# Reading an antibody interface with a Microcystis HNH protein

The target is an HNH endonuclease family protein from Microcystis, possibly a single domain of it.

Target sequence: MFNGKCAYCESKIIVVTYGAIEHFYPKSQYPDLTFTWENLLLSCDKCNDANHKGTNFPLDDITGNPLLIDPTDGVTDPNTHLEFVWDEMAKLASVYGRDRRGQIVEDLFDLNGMRGRKELINYRSQYIKRLLALLRLAKQGDSEVLSVLQEACQPGAEYYAFASIYILPHLPP

Starting antibody Fv: VH: EVQLQESGPSLVKPSQTLSLTCSVTGDSITSDIRSWIRKFPGNKLEYMGYIKPDGDVEYHPSLKSRISITRDTSKNQYYLQLNSVTTEDTATYYCARYFSNYWGQGTSVTVSS VL: DIVLTQSPATLSVTPGDSVSLSCRASQSINKYLHWYQQKSHESPRLLIKYASHSLSGIPSRFSGSGSGTDFTLSINSVETEDFGMYFCQQSYSDAFTFGGGTKLEIK

Computed backbone of the complex, before any changes:
Amino acid sequence: MFNGKCAYCESKIIVVTYGAIEHFYPKSQYPDLTFTWENLLLSCDKCNDANHKGTNFPLDDITGNPLLIDPTDGVTDPNTHLEFVWDEMAKLASVYGRDRRGQIVEDLFDLNGMRGRKELINYRSQYIKRLLALLRLAKQGDSEVLSVLQEACQPGAEYYAFASIYILPHLPP
Amino acid sequence: EVQLQESGPSLVKPSQTLSLTCSVTGDSITSDIRSWIRKFPGNKLEYMGYIKPDGDVEYHPSLKSRISITRDTSKNQYYLQLNSVTTEDTATYYCARYFSNYWGQGTSVTVSS
Amino acid sequence: DIVLTQSPATLSVTPGDSVSLSCRASQSINKYLHWYQQKSHESPRLLIKYASHSLSGIPSRFSGSGSGTDFTLSINSVETEDFGMYFCQQSYSDAFTFGGGTKLEIK
């Protein structure tokens, strides 16, 4: 279900820590959902801290509906609300909100490092840069490199959102 | 290769409904946001509205009372309907994929008696 | 509505000049500002998205900067193929709007 990566930023976390099980609907505001399986997800310490998700749960002022997106709900396609952009010149893997909900997610989790999470965007950018370099080798017929890329394009892999856009469509058969 | 193409009438009388079709090949119209944009005489652009992968729509506030954007996923087409047109609606109409360089060539529509 | 004001309305330059085009928003739009080029008889072409990110295939002489309310498109060493209309567009509001445009023309 969680695949050892953070549900919000997709960074691999179980290699260095166990991560945190957290509530999409905060237990302080929705105590009846505290132990509901559909309300639980794995997050890294940074995404779940008080300066990011924590108990922050913004609502639409008119409808009262949650503005955050549950990345594990099985229904919402993240690409509807977020755009995953590889900047070839700057070598940056950036994540931008396409609409109000996406913009709130981008800002709350600091997905581009503008409020201090520069290590997140730098690590993600270097990871995608390495996959793109490997893609060139796989196109030359290197079967070991192709196998590595096929694994990196699985839904449970780090930064799958970027890999599914920039790597997977270009893999040789 | 992804391609978009607008089709529809080039001349519409005032008070009638303008109906345009965007036909998409090489890409599923539910894979991304699909937009209608128009260019007026005098080189002004208007983002008319868009339809999201889940079918939700957003419209420019000035058009909200008379615009409709719909789609037919089985035909891989999406549509613009603009009711009660006036000569102010004379423009070149474009369909496009959100924040990309996949655009139709544009279709010129004149509203006149 | 978020109003985008572009200035100047017309910019006359000689090929080789470097220029800056301005877009000012009526309220803060963070980084959600995009730049388009449209030449005569062509569809618009997206150059820069999210204030500063160039699309693939866009010449490096184009660059974008700014955040909040003030945004700039810079063209270093204008080429003859660059003449045409330039538009900014915001996506901060779900109701997307364009600026009025800047015409870049040969002096």

The site spans strand residues E83, V85, D87, S94, Y96 and G97, loop residues R98 and D99, and helical residues T80, H81, Q103 and E106. Binder residues carry VH or VL, while target residues have no prefix. Numbering is sequential along each chain, not by an antibody scheme.

All structures and binding effects here come from computation, not experiment. Each candidate is built on and compared with the running best, initially the starting Fv.

## 1. VH D32H/VH K52P/VL D94E

Q: VH D32 (CDR-H1) forms a salt bridge with R98, VH K52 (CDR-H2) forms one with D99, and VL D94 (CDR-L3) hydrogen-bonds to the R100 backbone. Is the predicted effect of substituting all three enhancing, neutral or detrimental?

A: Strongly detrimental. The candidate cannot be placed reliably on the target. Removing both salt-bridging charges is a plausible cause, but no substitution can be blamed individually.

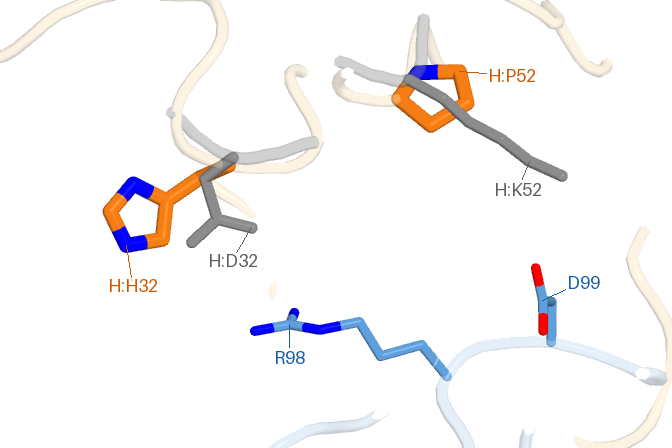
VH K52P and VH D32H near R98 and D99, with the candidate overlaid on the earlier pose; old side chains are gray, new ones orange and target residues blue. Dashes in these pictures mark polar contacts in a single prediction; a bond that most other predictions lack is treated as absent in the text.

## 2. VH F99L

Q: VH F99 (CDR-H3) only grazes E83. Should the leucine candidate be expected to bind worse than the running best?

A: Yes, worse. No dependable pose emerges. So faint a contact hardly explains this; the ring may help support its own loop.

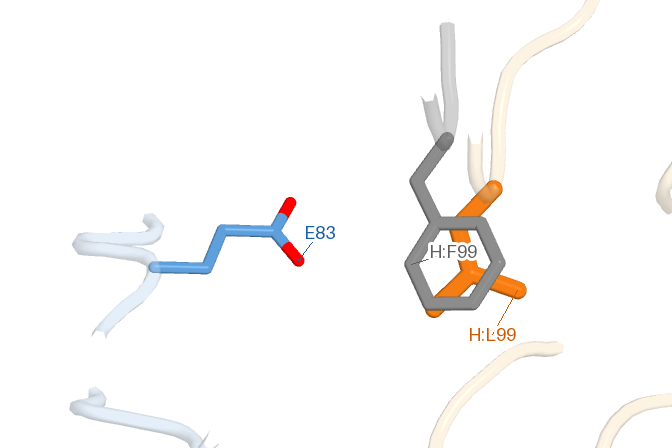
VH F99L beside E83.

## 3. VL Y50I

Q: VL Y50 (CDR-L2) hydrogen-bonds to E83 and lies against E83 and Y96. Is predicted binding lower or higher after VL Y50I?

A: Much lower, and the binding position becomes uncertain. Isoleucine has neither a hydroxyl for E83 nor a flat ring to lay against Y96, and both probably matter.

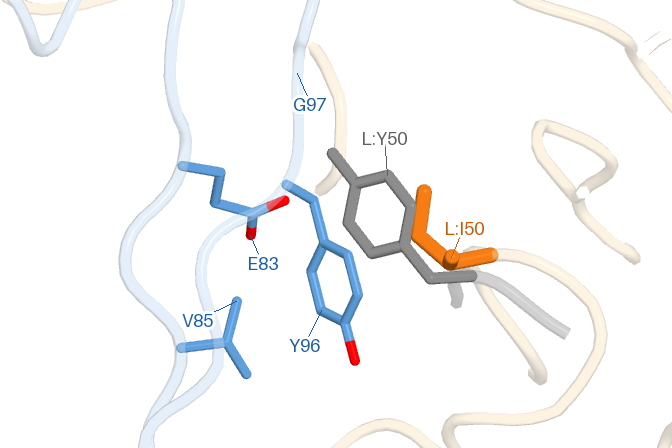
VL Y50I with E83, V85, Y96 and G97.

## 4. VL A95P

Q: VL A95 (CDR-L3) makes no lasting target contact. Where does the proline candidate stand against the running best in predicted binding?

A: Ahead, so VL A95P is carried forward. Proline makes no lasting contact either. However, VL Y32 gains a hydrogen bond to the G97 backbone and VL Y50 now rests on V85, while VL D94 loses its bond to R100. Proline restricts the backbone and may hold CDR-L3 in a shape that seats its neighbours better.

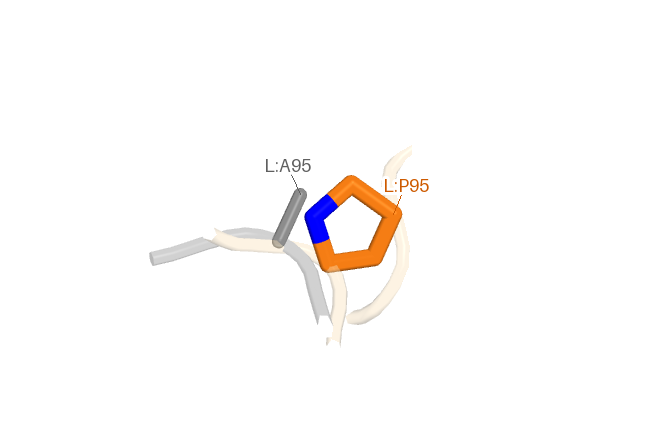
VL A95P, with no target residue close enough to draw.

## 5. VL K49R

Q: Framework residue VL K49 forms a salt bridge with E83 and presses against V85. Is VL K49R predicted to be enhancing, neutral or detrimental?

A: Strongly detrimental. Arginine keeps the salt bridge but loses the V85 packing. Charge alone is not enough, perhaps because the broad guanidinium group fits less well than slender lysine.

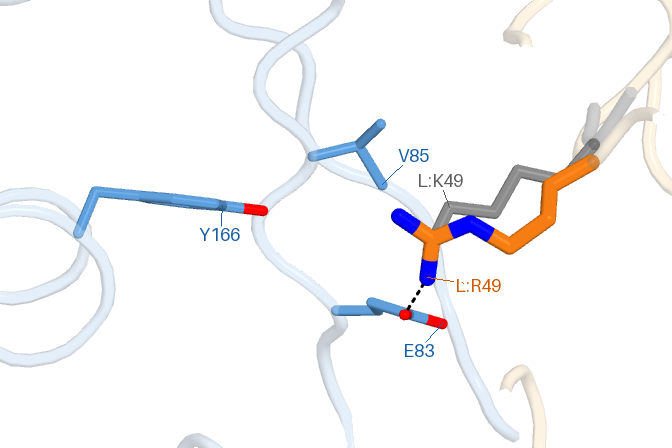
VL K49R with E83, V85 and Y166.

## 6. VL F96I

Q: VL F96 (CDR-L3) just brushes R98. Should VL F96I be expected to weaken binding?

A: No, it comes out about the same and is not kept. Isoleucine makes no steady contact, and packing is lost between VH I33 and R98 and between VL K49 and V85. This marginal position seems to tolerate a smaller hydrophobic side chain.

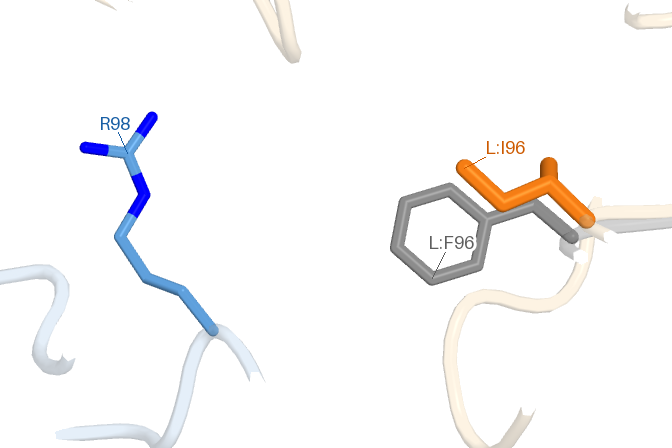
VL F96I near R98.

## 7. VL Y50L

Q: VL Y50 hydrogen-bonds to E83 and now lies against E83, V85 and Y96. Is predicted binding lower or higher with leucine?

A: Much lower. The Fv adopts a different pose, with VL L50 against N112 and M114. As with isoleucine, a greasy side chain apparently cannot replace tyrosine's ring and hydroxyl.

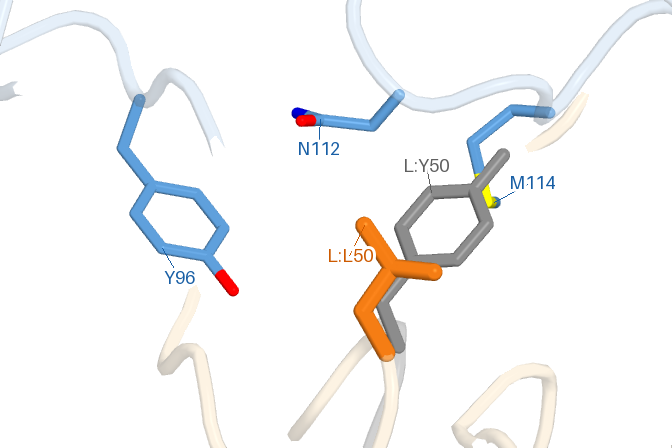
VL Y50L with Y96, N112 and M114, the old binder overlaid on the new pose.

## 8. VH K52Y

Q: VH K52 leans on T80 and forms a salt bridge with D99. Where does the tyrosine candidate stand in predicted binding?

A: Ahead, and VH K52Y joins VL A95P in the running best. Tyrosine covers T80 and H81 and hydrogen-bonds to D99, so broader packing plausibly outweighs the lost charge. VH I33 moves its contact from R98 to T80, and the VH Y98 backbone gains a hydrogen bond to R98. The VL Y32 bond to G97 and VL K49 packing on V85 disappear.

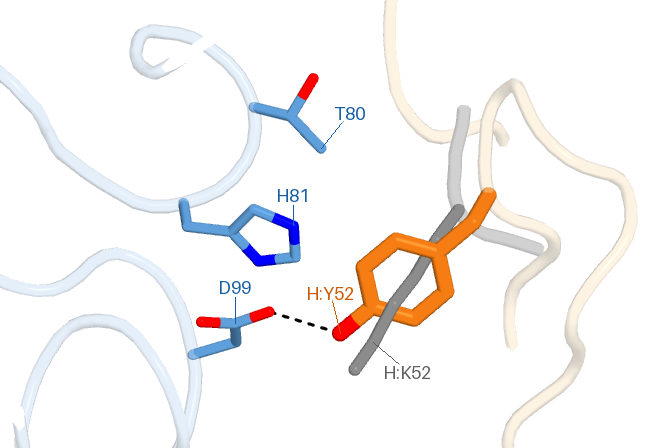
VH K52Y with T80, H81 and D99, the old binder overlaid on the new pose.

## 9. VH I33W

Q: VH I33 (CDR-H1) sits against T80. Is the predicted effect of tryptophan enhancing, neutral or detrimental?

A: Neutral, so the running best stays. Tryptophan hydrogen-bonds to the T80 backbone and spreads across T80, R98 and D99. VH F99 also gains packing on E83, and VL Y50 on V85. The VH Y98 backbone loses its bond to R98, which may offset these gains.

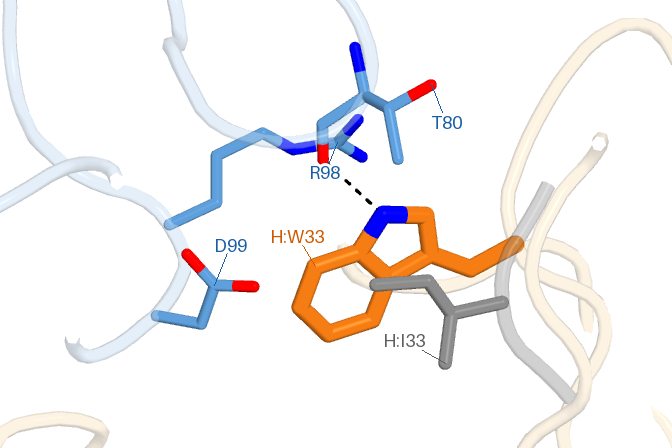
VH I33W with T80, R98 and D99.

## 10. VH F99L

Q: In the current running best, VH F99 lightly touches R98. Should leucine be expected to bind worse in this setting?

A: Yes, far worse. The pose shifts, and leucine only skims E83 and R98. Direct contacts again explain little; the surrounding residues may depend on the ring's bulk.

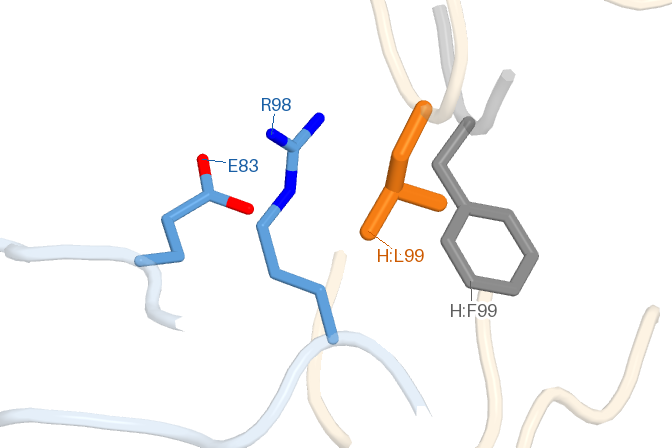
VH F99L with E83 and R98.

## 11. VL Y32L

Q: VL Y32 (CDR-L1) rests on Q103 and hydrogen-bonds to E106. Is predicted binding lower or higher after VL Y32L?

A: Much lower, with no trustworthy pose. Leucine cannot donate a side-chain hydrogen bond to E106 and probably suits this polar helix surface poorly.

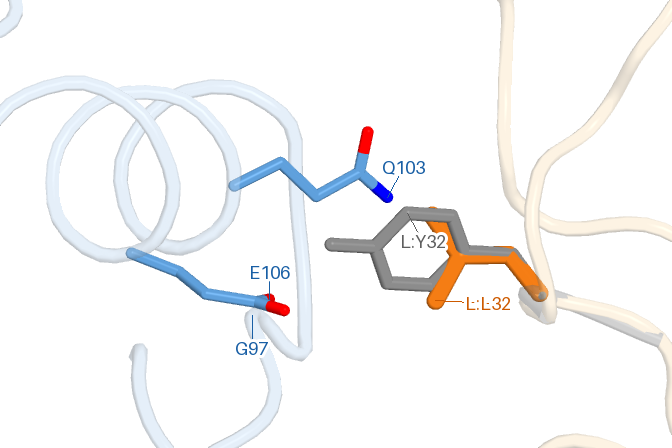
VL Y32L with G97, Q103 and E106, the candidate overlaid on the earlier pose.

## 12. VL F96R

Q: VL F96 now has no steady target contact. Where does the arginine candidate stand in predicted binding?

A: Far behind, although VL Y50 gains packing on V85. Arginine merely grazes R98 and D99, forming no salt bridge. Since isoleucine is tolerated, the likely problem is a long, charged side chain near the positive R98.

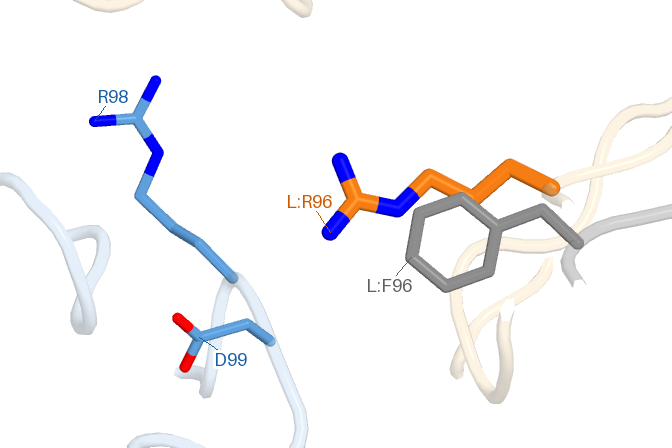
VL F96R near R98 and D99.

## 13. VH Y98R

Q: VH Y98 (CDR-H3) lies against the target's R98, with hydrogen bonds involving each residue's backbone. Is VH Y98R predicted to be enhancing, neutral or detrimental?

A: Strongly detrimental. No convincing pose is found. The substitution removes an aromatic surface well suited to arginine and may add charge repulsion.

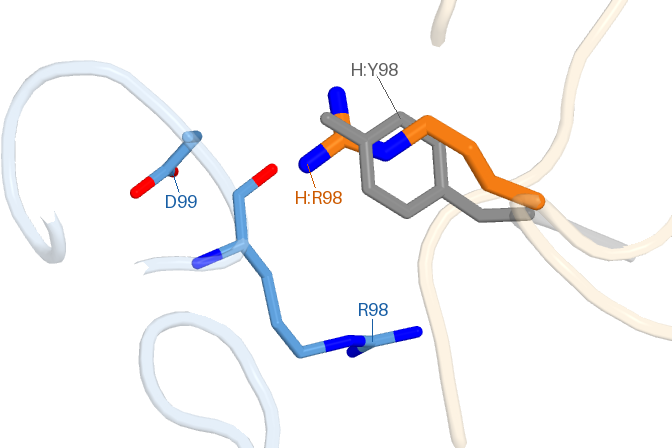
VH Y98R with R98 and D99, the candidate overlaid on the earlier pose.

## 14. VH Y52N

Q: VH Y52 covers T80 and H81 and hydrogen-bonds to D99. Should asparagine be expected to bind worse?

A: Yes, far worse. It scarcely reaches T80 and loses H81 and D99. VH I33 and VH P53 also leave T80, and the VH Y98 backbone bond to R98 goes. New VL contacts with V85, G97 and Q103 do not compensate. This position seems to need the reach that lysine and tyrosine both have.

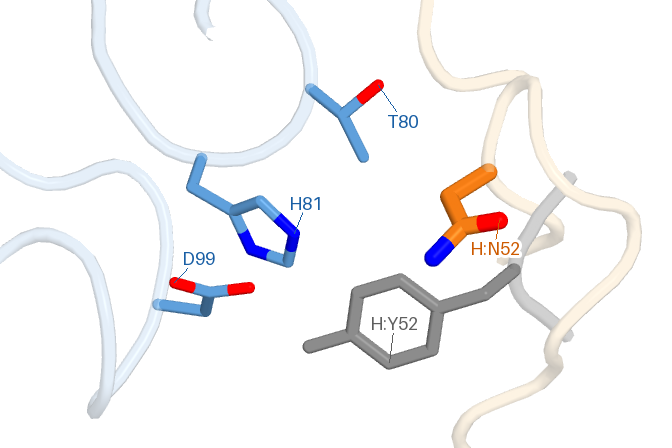
VH Y52N with T80, H81 and D99.

## 15. VH Y98E

Q: VH Y98 packs against and hydrogen-bonds with R98. Is predicted binding lower or higher with glutamate?

A: Much lower, and the pose is unresolved. Glutamate could in principle pair with R98, yet both charges fare badly here. That points to the loss of tyrosine's shape and bonding as the main cost.

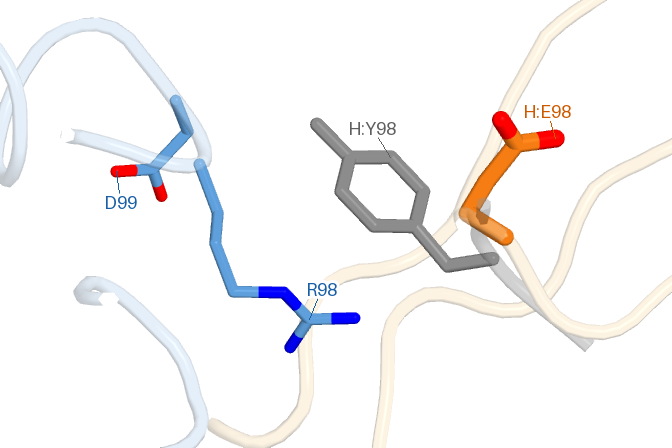
VH Y98E with R98 and D99, the candidate overlaid on the earlier pose.

## 16. VH Y98R/VL Y50S/VL Y92R

Q: VH Y98 holds R98, VL Y50 engages E83 and Y96, and VL Y92 (CDR-L3) brushes Q103. Where does the triple substitution stand in predicted binding?

A: Far behind, without a reliable pose. VH Y98R is very costly alone, so the other two substitutions cannot be judged separately.

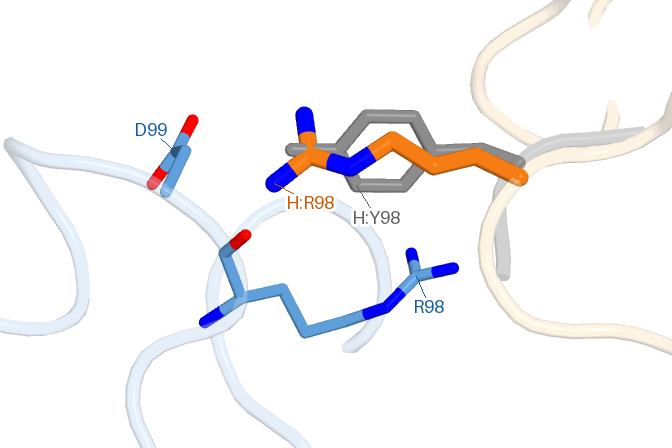
VH Y98R with R98 and D99, the candidate overlaid on the earlier pose.

## 17. VH I29V/VH I33W/VH F99L

Q: VH I29 (CDR-H1) has no steady target contact, VH I33 sits against T80, and VH F99 lightly touches R98. Is the combined substitution predicted to be enhancing, neutral or detrimental?

A: Enhancing, and all three are kept. Valine makes no steady contact, tryptophan hydrogen-bonds to the T80 backbone and covers R98 and D99, and leucine grazes E83. The VH Y98 backbone bond to R98 is lost.

Separately, VH I33W is neutral and VH F99L harmful, while VH I29V is untested. The smaller residues might accommodate tryptophan, but the contacts do not settle this, and credit belongs to the combination.

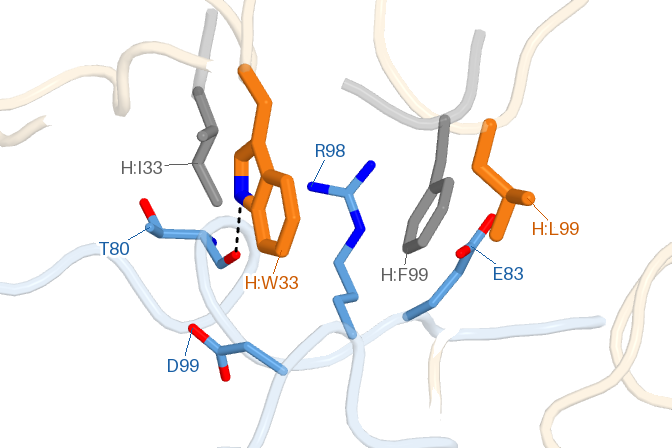
VH I33W and VH F99L with T80, E83, R98 and D99.

## What this target wants

The overall best carries VH I29V/VH I33W/VH K52Y/VH F99L/VL A95P. It is predicted to bind far better than the starting Fv, with moderate confidence in the modelled interface.

Final design: VH: EVQLQESGPSLVKPSQTLSLTCSVTGDSVTSDWRSWIRKFPGNKLEYMGYIYPDGDVEYHPSLKSRISITRDTSKNQYYLQLNSVTTEDTATYYCARYLSNYWGQGTSVTVSS VL: DIVLTQSPATLSVTPGDSVSLSCRASQSINKYLHWYQQKSHESPRLLIKYASHSLSGIPSRFSGSGSGTDFTLSINSVETEDFGMYFCQQSYSDPFTFGGGTKLEIK

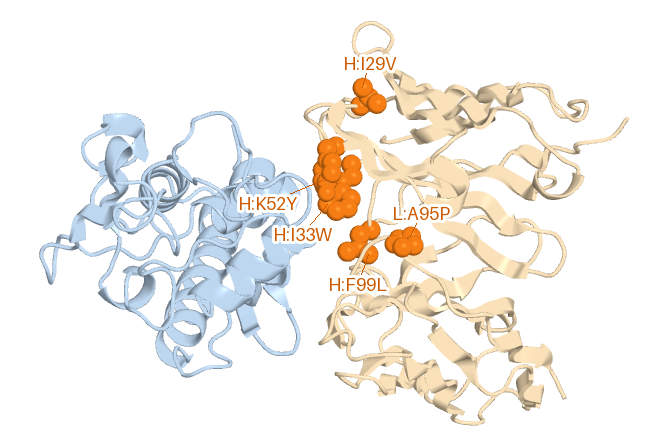
The final complex, with the target pale blue, the binder pale orange and side chains that differ from the start as orange spheres.

The predictions favor tyrosines that combine packing with hydrogen bonding: VH Y98 on R98, VH Y52 on T80 and D99, VL Y50 on E83 and Y96, and VL Y32 on Q103 and E106. They also favor lysine at VL 49, paired with E83, and proline at VL 95, probably for loop shape.

Other modelled contacts are not tested individually. VH D32 pairs with R98, VH P53 rests on T80, VL H53 engages V85, D87 and Y96, and the VL S91 backbone bonds to Q103.

The predictions argue against aliphatic replacements at VL 32 or VL 50, charges at VH 98, a short side chain at VH 52, and arginine at VL 49 or VL 96. They favor leucine at VH 99 only in the company of VH V29 and VH W33.